# Tuning a minibinder against a Leptospira carbon-nitrogen family hydrolase

Target sequence: MFSKRSYLFYFLFLILILYGIWSYTDRSSWEQTPDSRLKRIESFGKNLKKGNLLGIQPWMYPIDYSNEINFSKKIQSYLEEASKNGYINPKTIVVFPEYLGTWLVVAGEKTSVVKSDKLEGSMRTLILSNPVSFIFNFFKAQGKDKIRDALFRMKAEKMLSIYSNTFSGMAKKWGVTIVAGSILLPEPYILEGKIQIRNGALKNVSYVFYRMVE

Starting binder: HPVEELDFSDDDEDEVDEILALINGNDPDFPVLILSDGDTEALKKQVAKALVALEDSEELGEVAKDIQASRRRR

A model of the two together, with the target as the first chain:
């Protein structure tokens, strides 16, 4: 028998390679036609040609948060429905519900995270599939639940990118003003007309994306 | 593309409740369309809160002022 230390090093190296392969594969990247169910469509008020309001509470599935394309398609599907009903004009204000952006934390993650009905299992997989990023953000984490804080902090740039691109793009595409749903971000602020983040405390914030052109 | 943070203050609750009452009474001076996955009450409250937060916006002040005029139906 040759050195057991050599076999141990080869075994540990193989496990590290397999872990790396698992970590980088089977991530949610597929495109899906949204299932945009509506249970209530309520239309009322007088048209005095001074603007109108469009409230949207979308029926969100986990897959709708899996990537920017799926999230944007979902949001667009409701605006298409409103357009079919003649409610879209330059003075339209669109309002989305609180916490709409917060589940973007699963975007681009392992398929099992996106499809999971169980929060604890999803958090474990998020940590294990992003070990370096999680550890780095855990040392920045604040508040009582440092694991949850680290996960949102770890994902904040992607969440912000998807949220900002989607709602600014829809405001421009449809020529409307959008009061976007809230999103949980670390120390958010606005610089030169763009949402930025820092390393401070998580804040639940809502943004309005005006129809104004560049 | 301009973007602004909205601050939803509890200090405006009376104004939010007045706007919510107009929406629930189906008597606003502007068209409202609600697209919902089910219960609409939380969404209508979010709409009312958004209008209060936007009341002083130059671009949207006319819609907010029309809502205020509806409230003064007396």
């Amino acid at each position: 028998m040759f050195s057991k230390r050599s076999y141990l090093f080869y075994f540990l190296f193989l496990i590290l390679i397999l872990y790396g392969i698992w970590s980088y594969t089977d991530r949610s990247s597929w495109e899906q036609t949204p299932d945009s169910r509506l249970k209530r469509i309520e239309s009322f008020g007088k048209n005095l040609k001074k603007g109108n309001l469009l409230g949207i509470q979308p029926w969100m599935y986990p897959i709708d948060y899996s990537n920017e394309i799926n999230f944007s398609k979902k949001i667009q599907s409701y605006l298409e429905e409103a357009s079919k009903n003649g409610y879209i004009n330059p003075k339209t204000i669109v309002v989305f519900p609180e916490y709409l952006g917060t589940w973007l934390v699963v975007a681009g993650e392992k398929t099992s995270v996106v499809k999971s009905d169980k929060l604890e299992g999803s958090m474990r997989t998020l940590i294990l599939s992003n070990p370096v990023s999680f550890i780095f953000n855990f040392f920045k984490a604040q508040g009582k639940d440092k694991i949850r804080d680290a996960l949102f902090r770890m994902k904040a740039e992607k969440m912000l990118s998807i949220y900002s691109n989607t709602f600014s793009g829809m405001a421009k595409k449809w020529g409307v003003t959008i009061v976007a749903g809230s999103i949980l971000l670390p120390e958010p602020y606005i610089l030169e007309g763009k949402i930025q983040i820092r390393n401070g405390a998580l804040k639940n914030v809502s943004y309005v994306f005006y129809r104004m052109v560049e | 593309h301009p973007v602004e943070e909205l601050d939803f203050s509890d200090d405006d609750e009376d104004e939010v409740d007045e706007i919510l009452a107009l929406i629930n009474g189906n008597d606003p001076d502007f068209p409202v369309l609600i697209l919902s996955d089910g219960d609409t009450e939380a969404l209508k409250k979010q709409v009312a809160k958004a209008l209060v937060a936007l009341e002083d916006s130059e671009e949207l002040g006319e819609v907010a002022k029309d809502i205020q005029a509806s409230r003064r139906r007396r």

All structures and binding outcomes here are computational predictions, and none has been measured.

## Step 1: V3D + N26L

What follows from an aspartate in the binder's first strand and a leucine in a loop?

Result: Predicted binding is far weaker, with no reliable pose. In the parent (the best design so far), V3 rests against target I195, Y207 and F209, and N26 against target F44. A charge probably suits V3's hydrophobic patch poorly, though the substitutions are not tested separately.

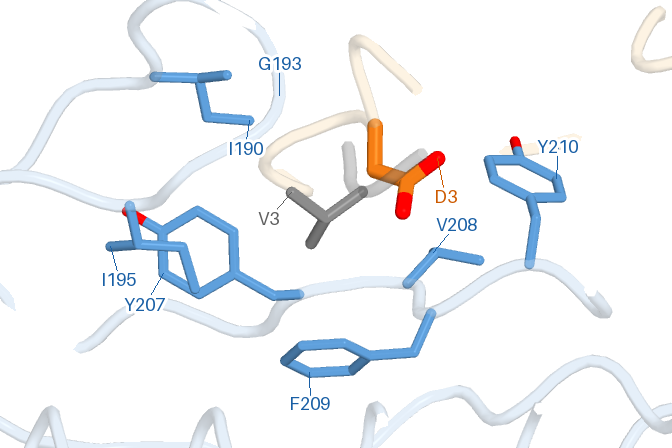
V3D near target I195, Y207 and F209, with the old side chain gray, the new one orange and target residues blue. Only one of the repeated predictions is pictured each time, with dashes for its possible hydrogen bonds; only those that persist from model to model count as bonds in the text.

## Step 2: A50E + L54Q

How does a more polar second helix fare?

Result: Computed binding goes down sharply, and no dependable placement emerges. The parent's A50 faces target V95 and V179, and its L54 meets target V208. These valines offer polar side chains no compensation for lost water.

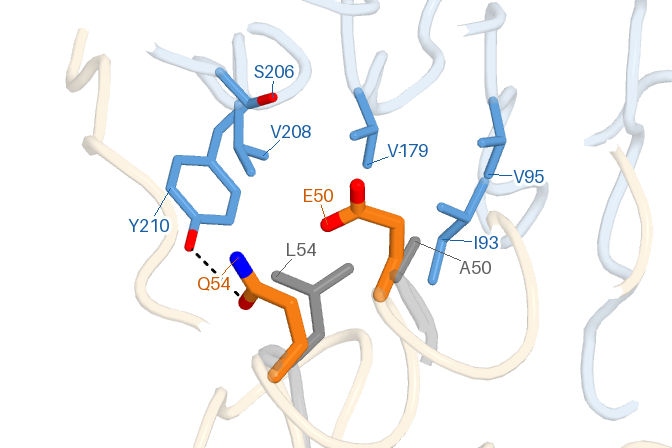
A50E + L54Q with target V95, V179 and V208.

## Step 3: H1V + L6D

What happens with valine at the N-terminus and aspartate just after the first strand?

Result: The pair is strongly disfavored by the calculation, leaving the pose uncertain. Binder H1 only grazes target G193 and Y210, whereas L6 covers target V179 and V208. Charging that hydrophobic contact is the likelier cause.

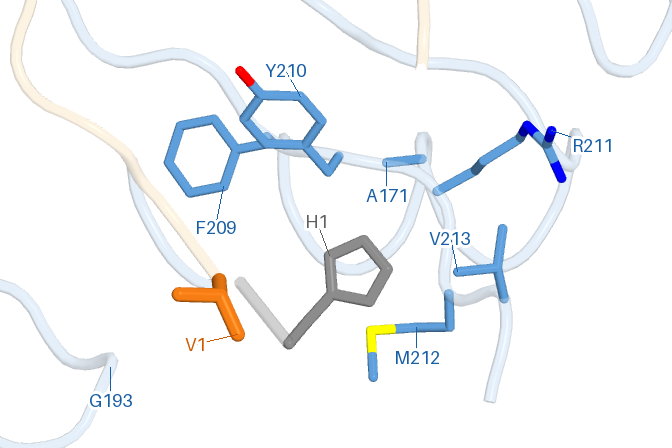
H1V beside target G193 and Y210.

## Step 4: L33A + L35R

What if the second strand trades two leucines for alanine and arginine?

Result: Predicted binding is weaker. Binder A33 keeps its backbone hydrogen bonds but loses target S43, L54 and A82. Binder R35 gains a salt bridge to target E81 while giving up target L54, I56 and A82. The ion pair apparently cannot repay the lost packing.

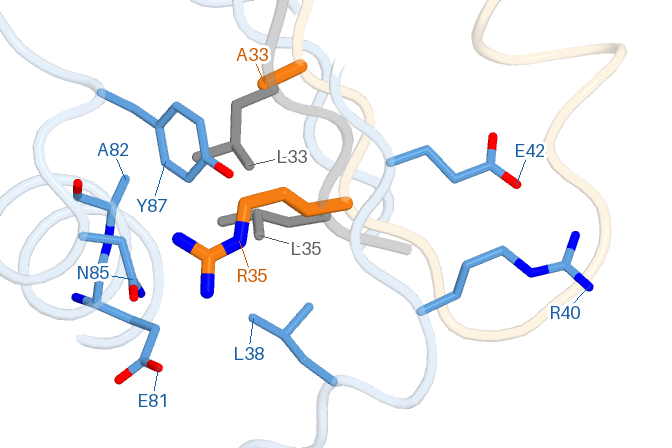
L33A + L35R with target L38, E81, A82 and Y87.

## Step 5: L6A + F30T

How do smaller side chains do in a loop and the second strand?

Result: Computed binding goes down. Binder A6 still bonds to target S206 but no longer reaches V179 or V208, and binder T30 touches target N52 instead of L53. Both surrender hydrophobic contact, so either could be responsible.

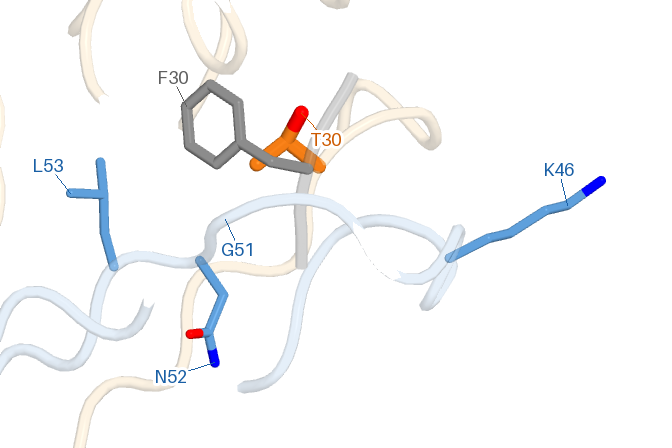
F30T near target N52 and L53.

## Step 6: L6M + S36D

What do methionine and aspartate bring to two binder loops?

Result: The calculation disfavors them. Binder M6 keeps leucine's partners and adds target Y207. Binder D36 forms a salt bridge with target R40 but loses serine's backbone bond to target K39, while binder P28 leaves target F44 and G45. These losses may outweigh the gains.

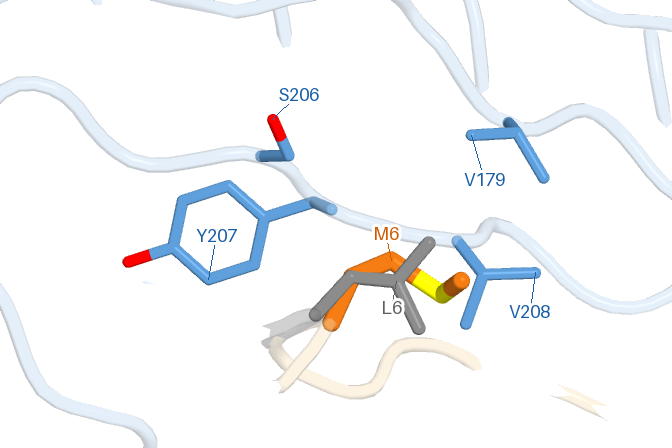
L6M with target V179, S206, Y207 and V208.

## Step 7: D29E + I34R

What comes of a longer loop acid and an arginine in the second strand?

Result: Predicted binding is weaker. Binder E29 touches target L48 and lacks D29's salt bridge to target K46. Binder R34 keeps its backbone bond to target E42 and adds a salt bridge there, but sits near the like-charged target R40, which may offset the attraction.

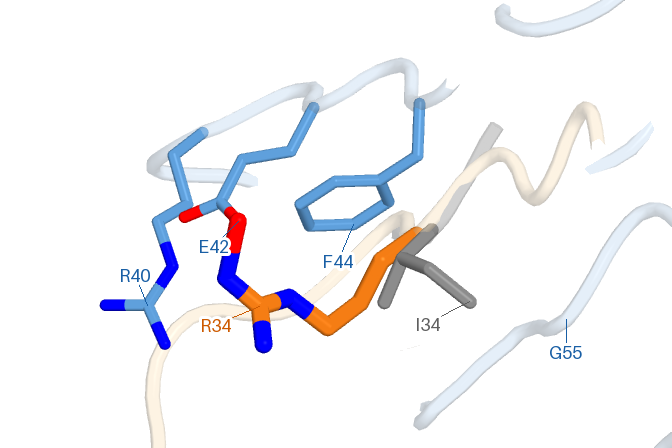
I34R with target R40 and E42.

## Step 8: A50M + L51I

How does the second helix respond to different hydrophobic shapes?

Result: Computed binding goes down. Binder M50 adds target L53 and I93 to alanine's partners, and I51 retains target L53. However, binder F8 loses target S206 and binder L54 loses target V208. Methionine's bulk may push neighboring contacts apart.

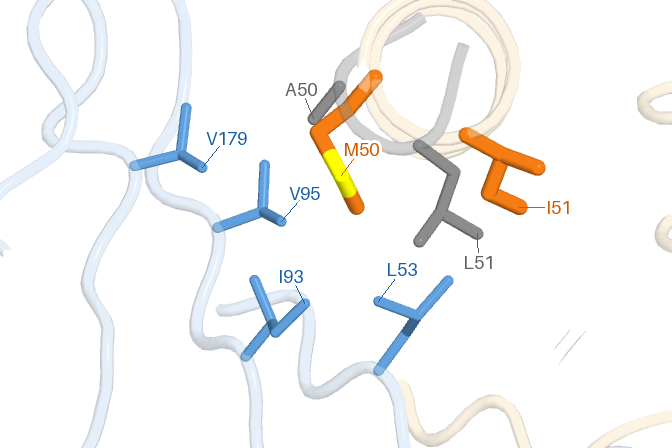
A50M + L51I with target L53, I93, V95 and V179.

## Step 9: P2I + D37Q

What is the effect of replacing a proline and an aspartate in loops?

Result: Predicted binding is about the same, so the parent stays. Binder I2 preserves the backbone bond to target Y210. Binder Q37 loses a side-chain hydrogen bond to target Q57 but keeps the backbone one and still lies against target P58 and W59. Neither original side chain seems essential here.

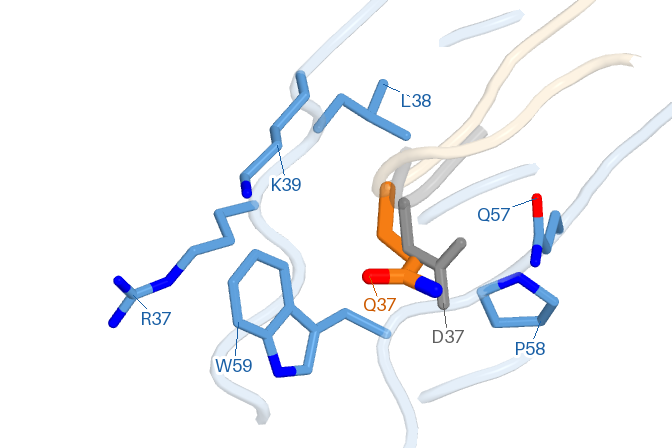
D37Q with target Q57, P58 and W59.

## Step 10: F30Q + L43Y

What about glutamine in the second strand and tyrosine in the second helix?

Result: The calculation strongly disfavors this pair. Binder Q30 abandons target L53, only brushing F44 and G45. Binder Y43 keeps leucine's contacts with target G55, I56 and Q57 and adds hydrogen bonds to the backbone of target I56 and V95. Losing phenylalanine may be the cost, or tyrosine may crowd the site.

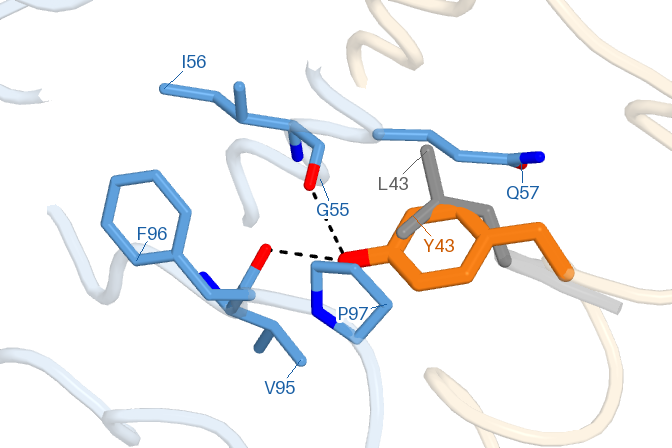
L43Y with target G55, I56, Q57 and V95.

## Step 11: V32I + A50K

How do a slightly larger strand residue and a helix lysine fare?

Result: Computed binding drops steeply, without a trustworthy pose. The parent's V32 contacts target F44 and L53, and isoleucine is a mild change. Lysine facing target V95 and V179 is more suspect, since glutamate and methionine at binder position 50 also accompany losses.

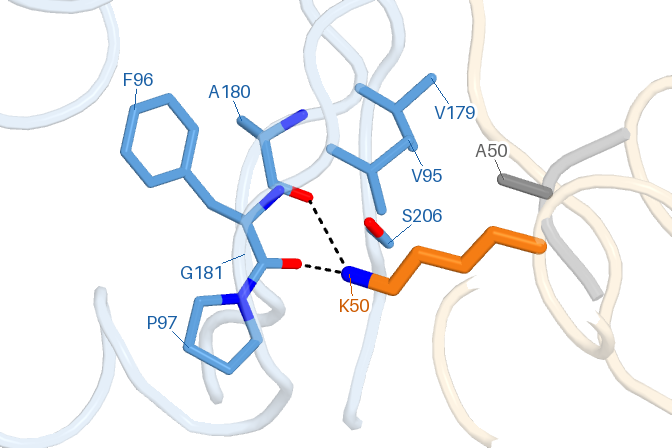
A50K near target V95 and V179.

## Step 12: E5P + I34D

What happens when one strand receives proline and the other aspartate?

Result: Predicted binding is much weaker, and the binder shifts. Its P5 touches target I190 and Y207 but cannot form glutamate's salt bridge to target K203. Binder D34 loses the backbone bond to target E42 and only skims Q57. Both residues are poor strand formers, which may disturb the pairing.

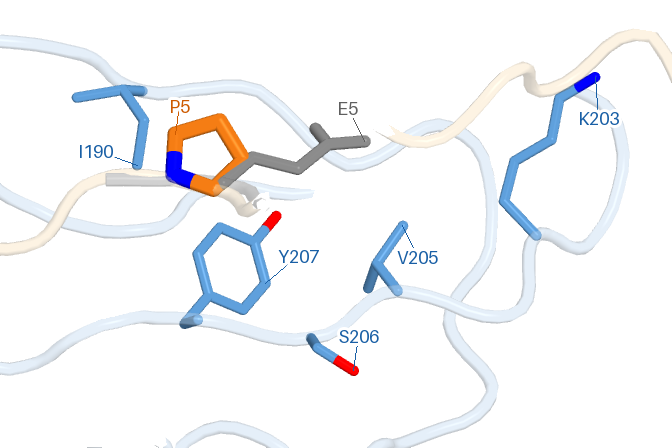
E5P with target I190, K203 and Y207.

## Step 13: P31S + L35D

What do serine and aspartate do in the second strand?

Result: Predicted binding is stronger, and this design becomes the parent. The pose changes, with the strand apparently sliding by two residues. Binder S31, which has the backbone NH that proline lacks, bonds to target G55 as well as L53, and hydrogen-bonds to target S43. Binder L33 inherits L35's hydrophobic site around target L38, I41 and A82. Binder D35 moves beside target W59 and hydrogen-bonds to target Y78 and the R37 backbone. The pocket thus stays filled, although neither substitution can be credited alone.

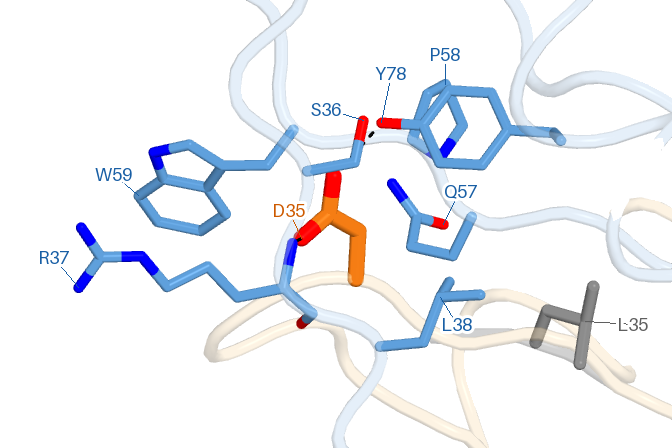
L35D with target R37, W59 and Y78, the old binder overlaid on the new pose.

## Step 14: L33V + L54F

What if a strand leucine shrinks while a helix leucine grows?

Result: Computed binding goes down a long way. Binder V33 keeps only target I41 from leucine's pocket and loses the backbone bonds to target G55 and Q57. Binder F54 adds target I93 and V179 to V208. Valine may be too short, though crowding by phenylalanine remains possible.

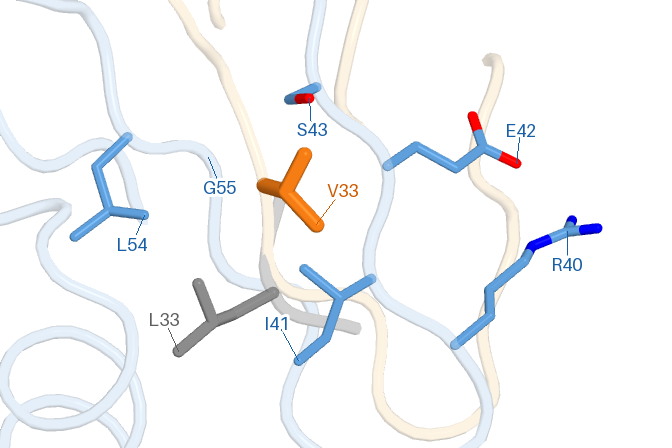
L33V near target I41, L54 and G55, the old binder overlaid on the new pose.

## Step 15: H1G + T40L

How do a terminal glycine and a leucine in the second helix perform?

Result: The pair is favored by the calculation and carried forward. Binder G1, like histidine, hardly meets target Y210. Binder L40 exchanges threonine's hydrogen bond to target R40 for packing against it, plausibly along arginine's nonpolar stem. These small contact changes do not clearly explain the gain.

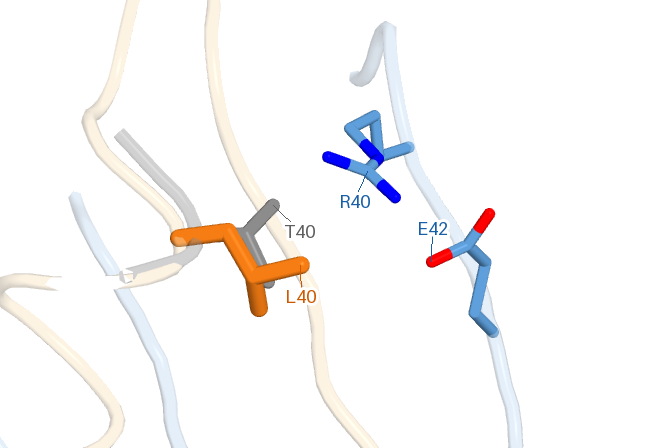
T40L with target R40 and E42.

## Step 16: L33I + V63L

What follows from isoleucine in the second strand and leucine in the third helix?

Result: Computed binding goes up, giving a new parent. Binder I33 keeps its backbone bonds and most of the pocket, trading target I41 and Y78 for target L54. Binder L63 moves from target K50 through L53 to K91 and I93, while binder I67 picks up target G51 and N52. Isoleucine offers leucine's bulk with a preference for strands, but the helix rearrangement could matter equally.

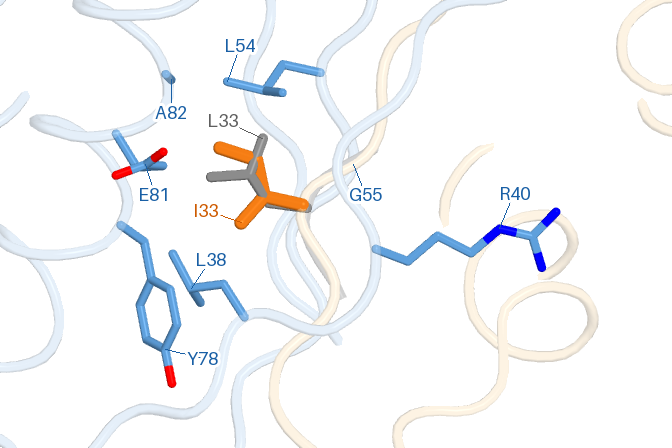
L33I with target L38, L54, E81 and A82.

## Step 17: E5A + G38K

What about alanine in the first strand and lysine in a loop?

Result: Predicted binding is weaker. Binder A5 still touches target Y207 but loses the salt bridge to target K203, as proline does. Binder K38 leans on target Q57, which glycine hardly reaches. The missing ion pair or reduced loop flexibility could explain the decline.

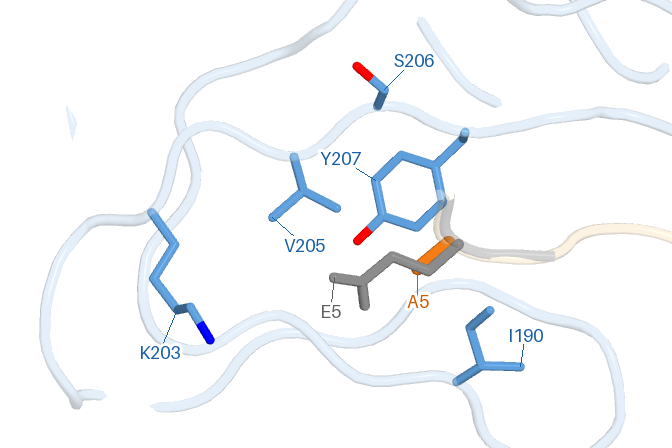
E5A with target K203 and Y207.

## The resulting design

The best design comes from step 16 and carries H1G + P31S + L33I + L35D + T40L + V63L. Its predicted binding is far stronger than the starting binder's, with a confidently modelled interface.

Final sequence: GPVEELDFSDDDEDEVDEILALINGNDPDFSVIIDSDGDLEALKKQVAKALVALEDSEELGELAKDIQASRRRR

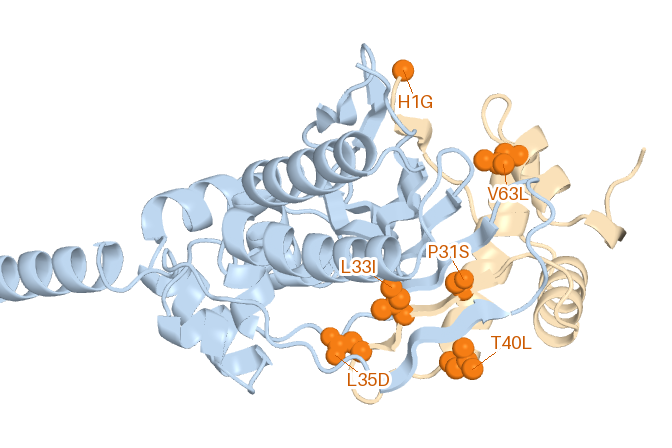
The final complex, with the target pale blue, the binder pale orange and side chains that differ from the start as orange spheres.

## What this target wants

The predictions favor two strands paired with the target's backbone and supported by hydrophobic side chains. Around the first, they favor nonpolar binder V3 against target I195, Y207 and F209, leucine at binder position 6 over target V179 and V208, and acidic binder E5 beside target K203.

In the second strand, they favor aromatic F30 against target F44 and L53, and isoleucine or leucine at binder position 33 in the pocket around target L38 and A82. Polar binder S31 and D35 are favored together, hydrogen-bonding to target S43 and Y78 in the shifted pose. On the helices, the preferred design keeps small A50 against target V95 and V179, with leucines at binder positions 40, 43, 54 and 63.

Since substitutions come in pairs, individual preferences remain inferences. The calculations argue against charges at binder positions 3, 6, 34 and 50, extra bulk at 50, shorter side chains at 33 and polar ones at 30. They also caution against gaining a salt bridge at the expense of existing packing or backbone hydrogen bonds.